User: The target is a SUKH-3 domain containing protein from Actinomadura.

Target sequence: MTSPEEDFDRALRRAGWHPGRKVDISAYRTWYAAEGYEQHAAGETFLEEYGGLRFDESGPGVSVARQPFFIDPSRTGGEDELVAAWAENLGKNIVPLGDLEREMITFGMDEDGLIYLFAGFAKVKGANREGLKSLVLGIDGETLDG

Starting antibody Fv: VH: QVQLQQSDAELVKPGASVKISCKASGYTYRGFTIHWVKQKPEQGLEWIGYIGINRGNTKYNEKFKGKATLTADKSSSTAYMQLNSLTSEDSAVYFCKMSRHPYWGQGTTLTVSS VL: DIVMTQSQKFMSTSLGNRVSVTCKASQNINNLLAWFQQKPGQSPKTLIYSARYRASGVPDRFTGSGSGTDFTLTINNVQSEDLAEYFCQQRQGETRTFGGGTKLEIK

Here is the predicted structure of the unmutated complex.
Amino acid sequence: MTSPEEDFDRALRRAGWHPGRKVDISAYRTWYAAEGYEQHAAGETFLEEYGGLRFDESGPGVSVARQPFFIDPSRTGGEDELVAAWAENLGKNIVPLGDLEREMITFGMDEDGLIYLFAGFAKVKGANREGLKSLVLGIDGETLDG
Amino acid sequence: QVQLQQSDAELVKPGASVKISCKASGYTYRGFTIHWVKQKPEQGLEWIGYIGINRGNTKYNEKFKGKATLTADKSSSTAYMQLNSLTSEDSAVYFCKMSRHPYWGQGTTLTVSS
Amino acid sequence: DIVMTQSQKFMSTSLGNRVSVTCKASQNINNLLAWFQQKPGQSPKTLIYSARYRASGVPDRFTGSGSGTDFTLTINNVQSEDLAEYFCQQRQGETRTFGGGTKLEIK
Repeated sequence: MTSPEEDFDRALRRAGWHPGRKVDISAYRTWYAAEGYEQHAAGETFLEEYGGLRFDESGPGVSVARQPFFIDPSRTGGEDELVAAWAENLGKNIVPLGDLEREMITFGMDEDGLIYLFAGFAKVKGANREGLKSLVLGIDGETLDG
Repeated sequence: QVQLQQSDAELVKPGASVKISCKASGYTYRGFTIHWVKQKPEQGLEWIGYIGINRGNTKYNEKFKGKATLTADKSSSTAYMQLNSLTSEDSAVYFCKMSRHPYWGQGTTLTVSS
Repeated sequence: DIVMTQSQKFMSTSLGNRVSVTCKASQNINNLLAWFQQKPGQSPKTLIYSARYRASGVPDRFTGSGSGTDFTLTINNVQSEDLAEYFCQQRQGETRTFGGGTKLEIK
């Protein structure tokens, strides 16, 4: 019998995370610049801790199915129109963070640290660590009408 | 369901230009990207570049810079590819493909004849 | 540019057999690899995304595997409708490149 927080910590460690993790994000910065994204502190802080992690979790989640995903902005090449369209609609500065592999859904973060999934609609997954926890554990988010 | 409809086959003379269209319908995404692919007989597939339908942003394969110009009309959800200074090497079937989706256009055959 | 190599240009098999089509990338592309099927006279059709995930409507007998530089499309229980050419494609970053293709013939 485990709590959601214990389950999340286990999934983080399986993906290669550890307390104090900090990775070089210079390649991500270069990629964002080449793609024309305006980088922001929330995204950089997130990528310093979680960049490069792959979560290979699947099956039933808390309220939705869990799906494998990568935290690597470069996986979103050719998807800048989707992220930019939602950023404009929402009035936010959003950078892509990676994708959900099974559904090819891009996810990104705004300047306040809020994480979104982007499909024909956008789903809000929560801010920073809580947004990541929602992706990992399969916790549904608020659907935005646009 | 998503559908990509391309314009009809073209027969053109060397040195001319041609503009091929790709119209998207039935999609659920707020924004999308169209990729263009060239297929010569017996030579496989070659990526030309992409264009975002809403902002018109492009990326080209270096081999096609100057040969291909990609444009889009947001209001009609249509992408266009113009090919310039045509030679027999440009004779091929050209496909459009929506990024990250299984949907391909039906192909447009271009024949450049002397 | 990332070169994608399919060393087998032609393959021949019998109904019900298992075949494997291979693809090698000139550099690490993680799992950013797709497989396409093109039947004679048709547009390509996407079979596999991200090296191993079947696109909607693709039969279970198609499976993808591999990561990094070496990738395989496996077709189990080959059917007559599998007569086609199979291409791999890398999706690393902004550019795309295809393998040269593998034509599958069924005896």

Expert: All structures and binding outcomes here are computed predictions, untested by experiment.

User: With each chain numbered sequentially, what do heavy Tyr50Lys and Arg55Asn do in the first round?

Expert: Predicted affinity falls. In CDR-H2, heavy Lys50 trades tyrosine's packing against target Gly78 for a salt bridge to target Asp80. Heavy Asn55 hydrogen-bonds to target Asp80 and Glu81 but loses arginine's salt bridges to both. A neutral amide may suit this acidic patch less, though either mutation could be responsible.

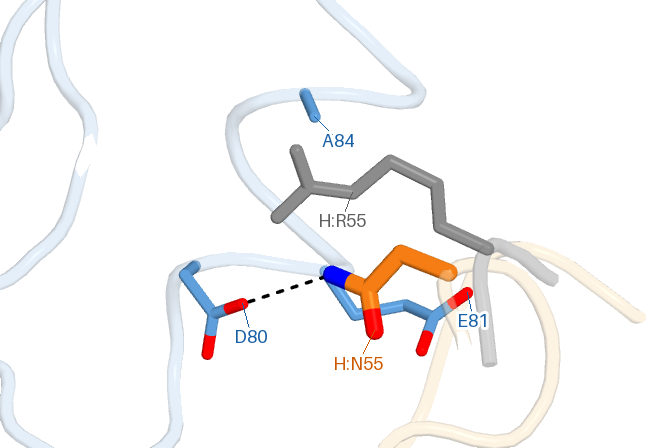
Heavy Arg55Asn near target Asp80, Glu81 and Ala84, with the old side chain gray, the new one orange and the target blue. Here and below, any dashes link polar atoms that lie close in one sampled model; the text goes by what most predictions agree on, which may be fewer bonds.

User: What about heavy Tyr29Asp with Arg100Leu?

Expert: The pair is predicted to be tolerated, with no real gain, so the start remains the baseline. Heavy Asp29 in CDR-H1 loses most of the ring's packing around target Gly120. In CDR-H3, heavy Leu100 gives up a salt bridge to target Glu79 and contact with Met104, settling against target Leu82. That hydrophobic contact may offset the losses.

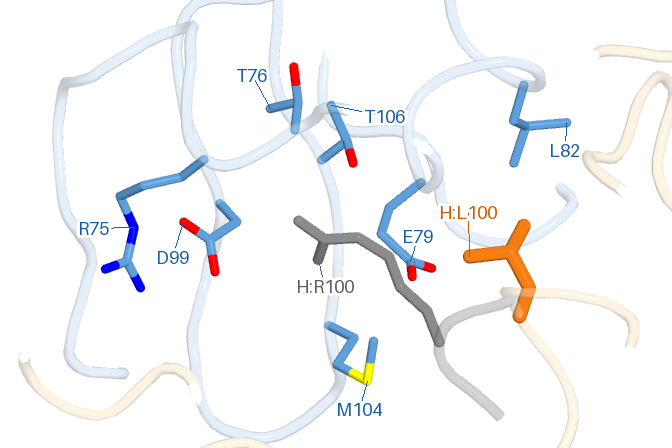
Heavy Arg100Leu with target Glu79, Leu82 and Met104.

User: And heavy Arg55Asn with light Gly93Asn?

Expert: This is a far poorer predicted binder. Heavy Asn55 only grazes target Ala85, leaving the acidic pair. In CDR-L3, light Gly93 lies just within reach of target Ser74 and Gly77, while its replacement finds no stable partner. Losing the arginine again looks costly, but its effect is not isolated.

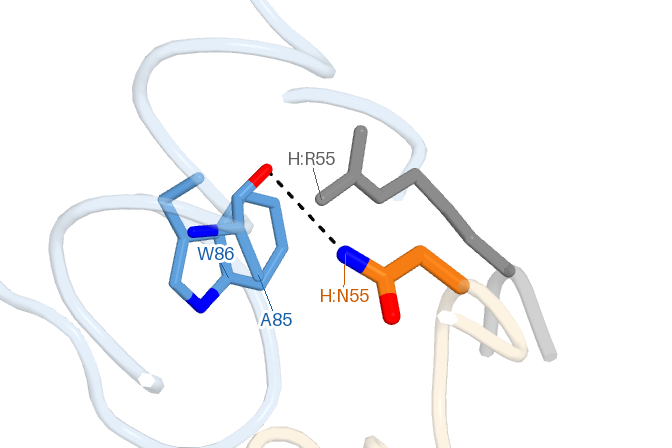
Heavy Arg55Asn near target Ala85 and Trp86, with the old binder overlaid on the new pose.

User: How do heavy Arg30Asn and Arg100His fare?

Expert: They are predicted to be damaging. Heavy Arg30 in CDR-H1 lies along target helix residues Ala85, Trp86 and Asn89, which the shorter asparagine hardly reaches. Heavy His100 still contacts target Glu79 and Met104, with hydrogen bonds replacing the salt bridge. Lost reach and lost charge may both matter.

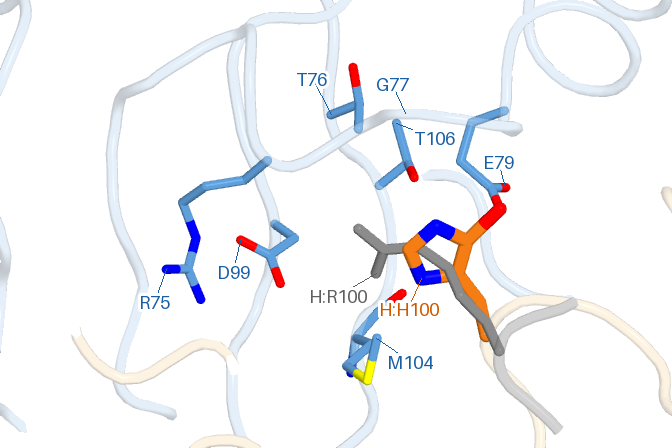
Heavy Arg100His with target Glu79, Asp99 and Met104.

User: What happens with heavy Gly52Leu and Arg55Ile?

Expert: Predicted affinity falls sharply, and no reliable bound arrangement emerges. In the baseline, both CDR-H2 positions sit by target Glu81. Leucine might crowd the loop and isoleucine cannot form salt bridges, but there are no new contacts to check that against.

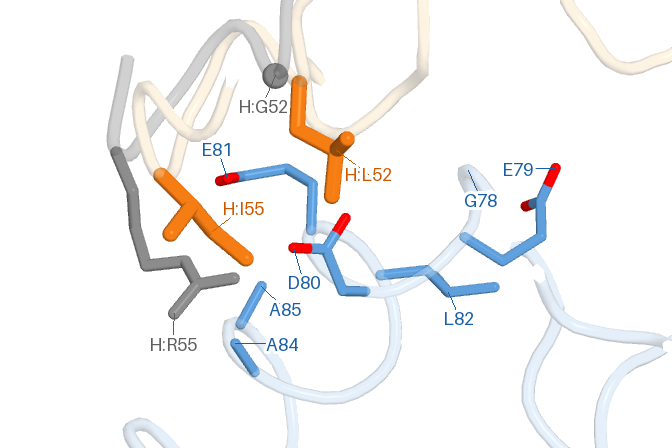
Heavy Gly52Leu and Arg55Ile overlaid on the baseline pose, near target Asp80, Glu81 and Ala84.

User: How about heavy Ile53Phe with light Gln92Tyr?

Expert: Predicted affinity rises, and this becomes the baseline. Direct contacts explain little: heavy Phe53 in CDR-H2 only brushes target Glu81, as isoleucine does, and light Tyr92 in CDR-L3 gains a faint contact with target Ser74. Elsewhere, heavy Gly31 and Tyr50 gain hydrogen bonds to target Leu82 and Asp80 respectively, heavy Arg55 now pairs with target Glu88, and light Asn31 loses its hydrogen bonds. The loops may be settling differently.

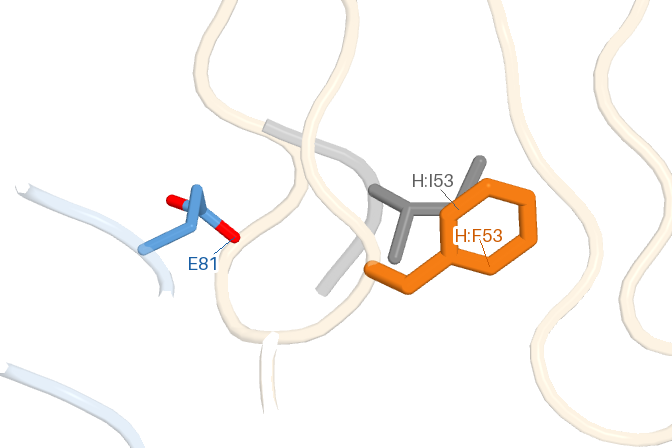
Heavy Ile53Phe beside target Glu81.

User: From there, what do heavy Arg55Val and light Tyr92Lys do?

Expert: They are predicted to be severely damaging, and the antibody cannot be placed with confidence. Valine cannot reproduce heavy Arg55's salt bridge to target Glu88, and lysine replaces the ring near target Ser74 with a charge. The arginine's richer contacts make it the likelier cause.

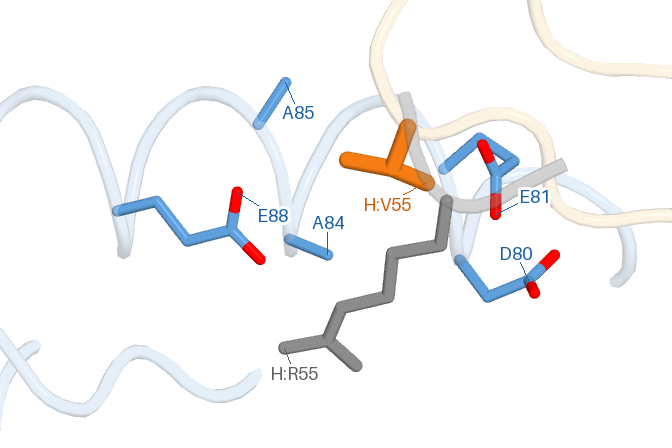
Heavy Arg55Val overlaid on the baseline pose, with target Glu81, Ala84 and Glu88.

User: What does light Tyr53Arg do alone?

Expert: It makes a much poorer predicted binder, with no dependable pose. Light Tyr53 in CDR-L2 rests against target Glu101 and Arg102. Arginine might seem to suit the glutamate, but target Arg102 and Arg54 are also close, so repulsion and lost ring packing are plausible explanations.

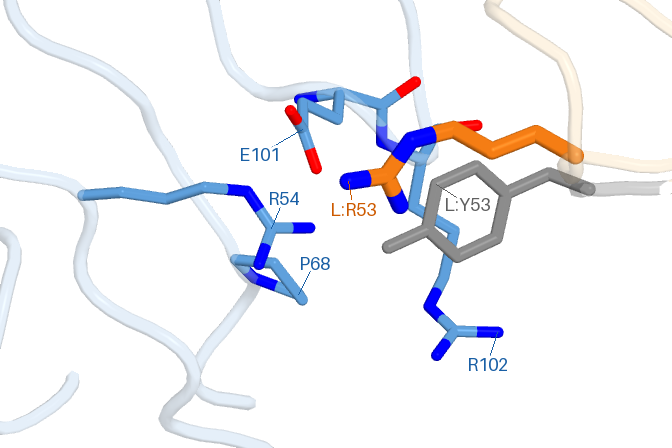
Light Tyr53Arg overlaid on the baseline pose, among target Arg54, Pro68, Glu101 and Arg102.

User: And heavy Asn57Pro with light Tyr49Arg?

Expert: Predicted affinity falls steeply. Heavy Asn57 in CDR-H2 hydrogen-bonds to target Asp80 and Glu81, whereas proline has no donor and merely rests against Glu81. At light framework position 49, arginine keeps contact with target Met104 but loses tyrosine's packing and hydrogen bond with target Arg102. The pose shifts and heavy Arg30 leaves the target helix, so the disruption appears to spread.

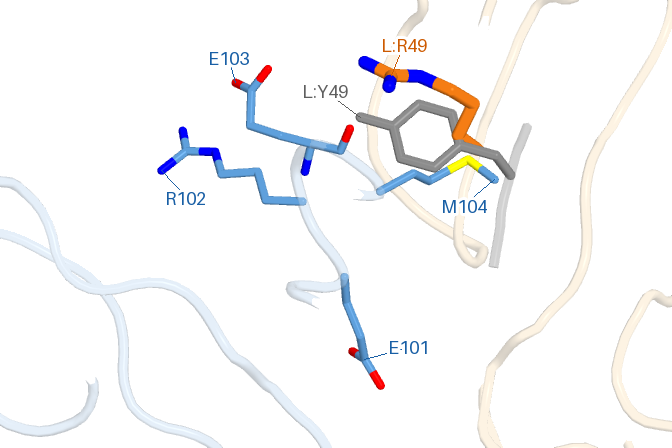
Light Tyr49Arg beside target Arg102, Glu103 and Met104.

User: What comes of heavy Gly52Pro and Asn54Trp?

Expert: The result is a poorer predicted binder. In CDR-H2, heavy Pro52 presses more closely on target Glu81, and heavy Trp54 adds packing against target Ala84 and Glu88 while losing asparagine's hydrogen bond to the latter. However, heavy Arg30 loses target Trp86 and Asn89, and heavy Gly31 its backbone bond. A stiffer or bulkier loop may displace neighboring CDR-H1.

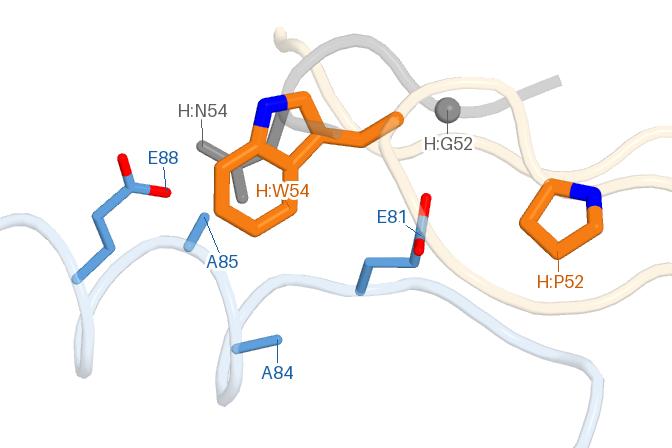
Heavy Gly52Pro and Asn54Trp with target Glu81, Ala84, Ala85 and Glu88.

User: How does the round with heavy Arg30Asn and Gly31Ser go?

Expert: Predicted affinity falls. Heavy Asn30 loses both the helix packing and the salt bridge to target Asp145 that arginine makes in this baseline. Heavy Ser31 touches target Glu81 but lacks glycine's backbone bond to target Leu82. Salt bridges gained elsewhere apparently do not compensate.

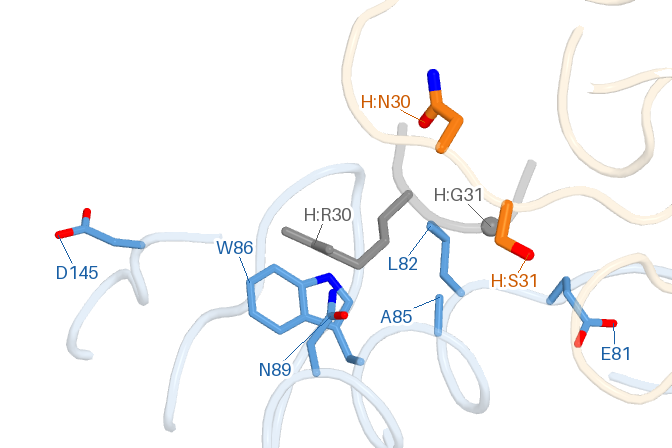
Heavy Arg30Asn and Gly31Ser with target Glu81, Leu82, Trp86 and Asp145.

User: What about heavy Tyr29Trp and Arg30Lys?

Expert: Together they are predicted to be damaging. Heavy Trp29 covers target Leu82 and Gly120 as tyrosine does, but heavy Lys30 holds no lasting contact, and heavy Asn54 and Arg55 lose their bonds to target Glu88. Charge alone seems insufficient at heavy position 30, where arginine's flat guanidinium group may fit the helix better.

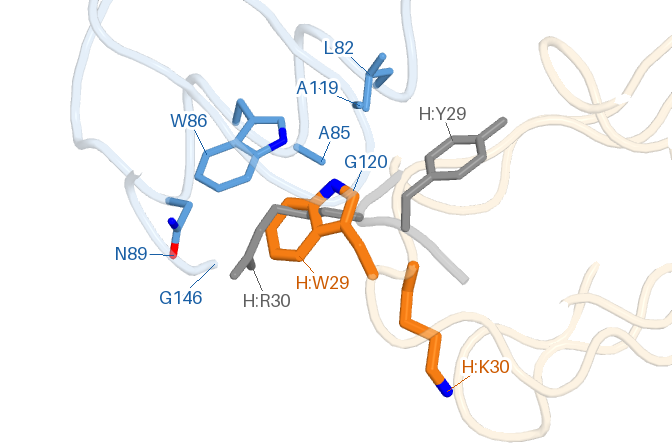
Heavy Tyr29Trp and Arg30Lys with target Leu82, Trp86, Asn89 and Gly120.

User: And heavy Asn54Phe alone?

Expert: This mutation is predicted to be advantageous and joins the baseline. Heavy Phe54 keeps the backbone hydrogen bond to target Glu81 and extends its packing from target Glu81 and Ala85 to Ala84 and Glu88. Covering this helix face seems to outweigh losing asparagine's hydrogen bond and heavy Arg55's salt bridge, both to target Glu88. Tryptophan reaches the same residues, so that earlier decline may reflect its size or the accompanying proline.

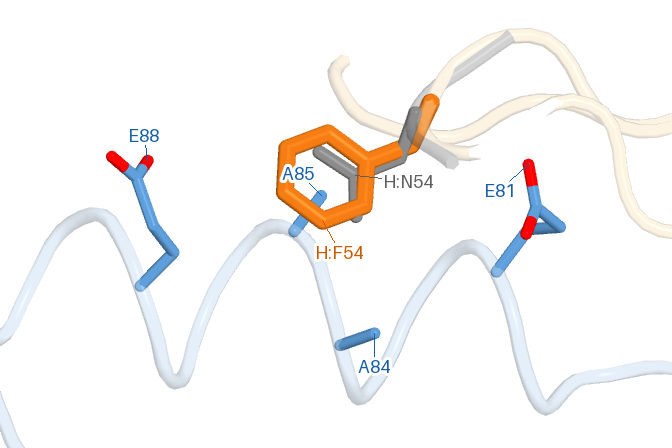
Heavy Asn54Phe with target Glu81, Ala84, Ala85 and Glu88.

User: What do light Tyr92Phe and Arg96Tyr do?

Expert: They give a better predicted binder, and both are kept. In CDR-L3, light Phe92 skims target Ser74 as tyrosine does. Light Tyr96 loses arginine's hydrogen bond to the backbone of target Gly77 and only grazes Gly77 and Gly78. An unfavorable approach between light Glu94 and target Glu35 disappears, which may help, but the contacts do not clearly explain the gain.

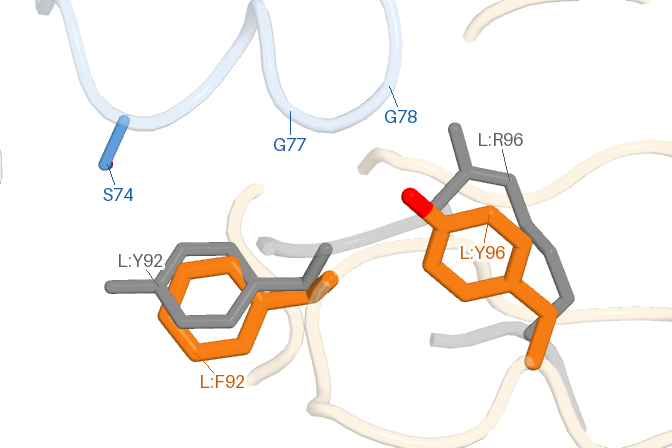
Light Tyr92Phe and Arg96Tyr near target Ser74, Gly77 and Gly78.

User: Which design is best overall?

Expert: The one carrying heavy Ile53Phe and Asn54Phe with light Gln92Phe and Arg96Tyr. It is a far better predicted binder than the start, with a confidently modelled interface.

Its sequence: VH: QVQLQQSDAELVKPGASVKISCKASGYTYRGFTIHWVKQKPEQGLEWIGYIGFFRGNTKYNEKFKGKATLTADKSSSTAYMQLNSLTSEDSAVYFCKMSRHPYWGQGTTLTVSS VL: DIVMTQSQKFMSTSLGNRVSVTCKASQNINNLLAWFQQKPGQSPKTLIYSARYRASGVPDRFTGSGSGTDFTLTINNVQSEDLAEYFCQQRFGETYTFGGGTKLEIK

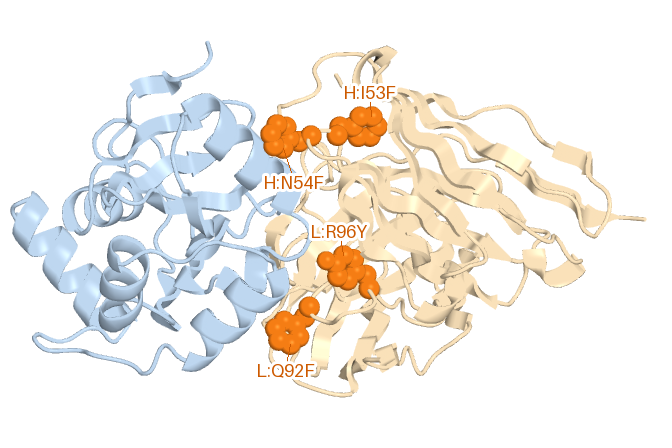
The whole final complex, with the target pale blue, the binder pale orange and side chains that differ from the start as orange spheres.

User: What does this target want from a binder?

Expert: The predictions favor covering the target helix from Asp80 to Asn89. Phenylalanine at heavy 54 is the only gain traced to a single mutation, and heavy Arg30 packs further along. Heavy Tyr50, Asn57 and the CDR-H2 backbone supply hydrogen bonds to target Asp80 and Glu81, while heavy Tyr29 and Gly31 hold target Leu82. Arginine is also favored at heavy 55: every variant replacing it fares worse, though each carries a second mutation and the final contact there is through the backbone.

On the light chain, the predictions favor Tyr49 and Tyr53 against the target loop from Glu101 to Met104. Aromatics at heavy 53 and light 92 and 96 are favored in the combinations tried, for unclear reasons, and heavy 100 appears able to accept leucine.

The predictions argue against arginine at light 53, despite the target's many acidic residues. With less certainty, since these mutations come in pairs, they also disfavor arginine at light 49, shorter side chains at heavy 30, proline at heavy 57 and replacing heavy Gly31 or Gly52.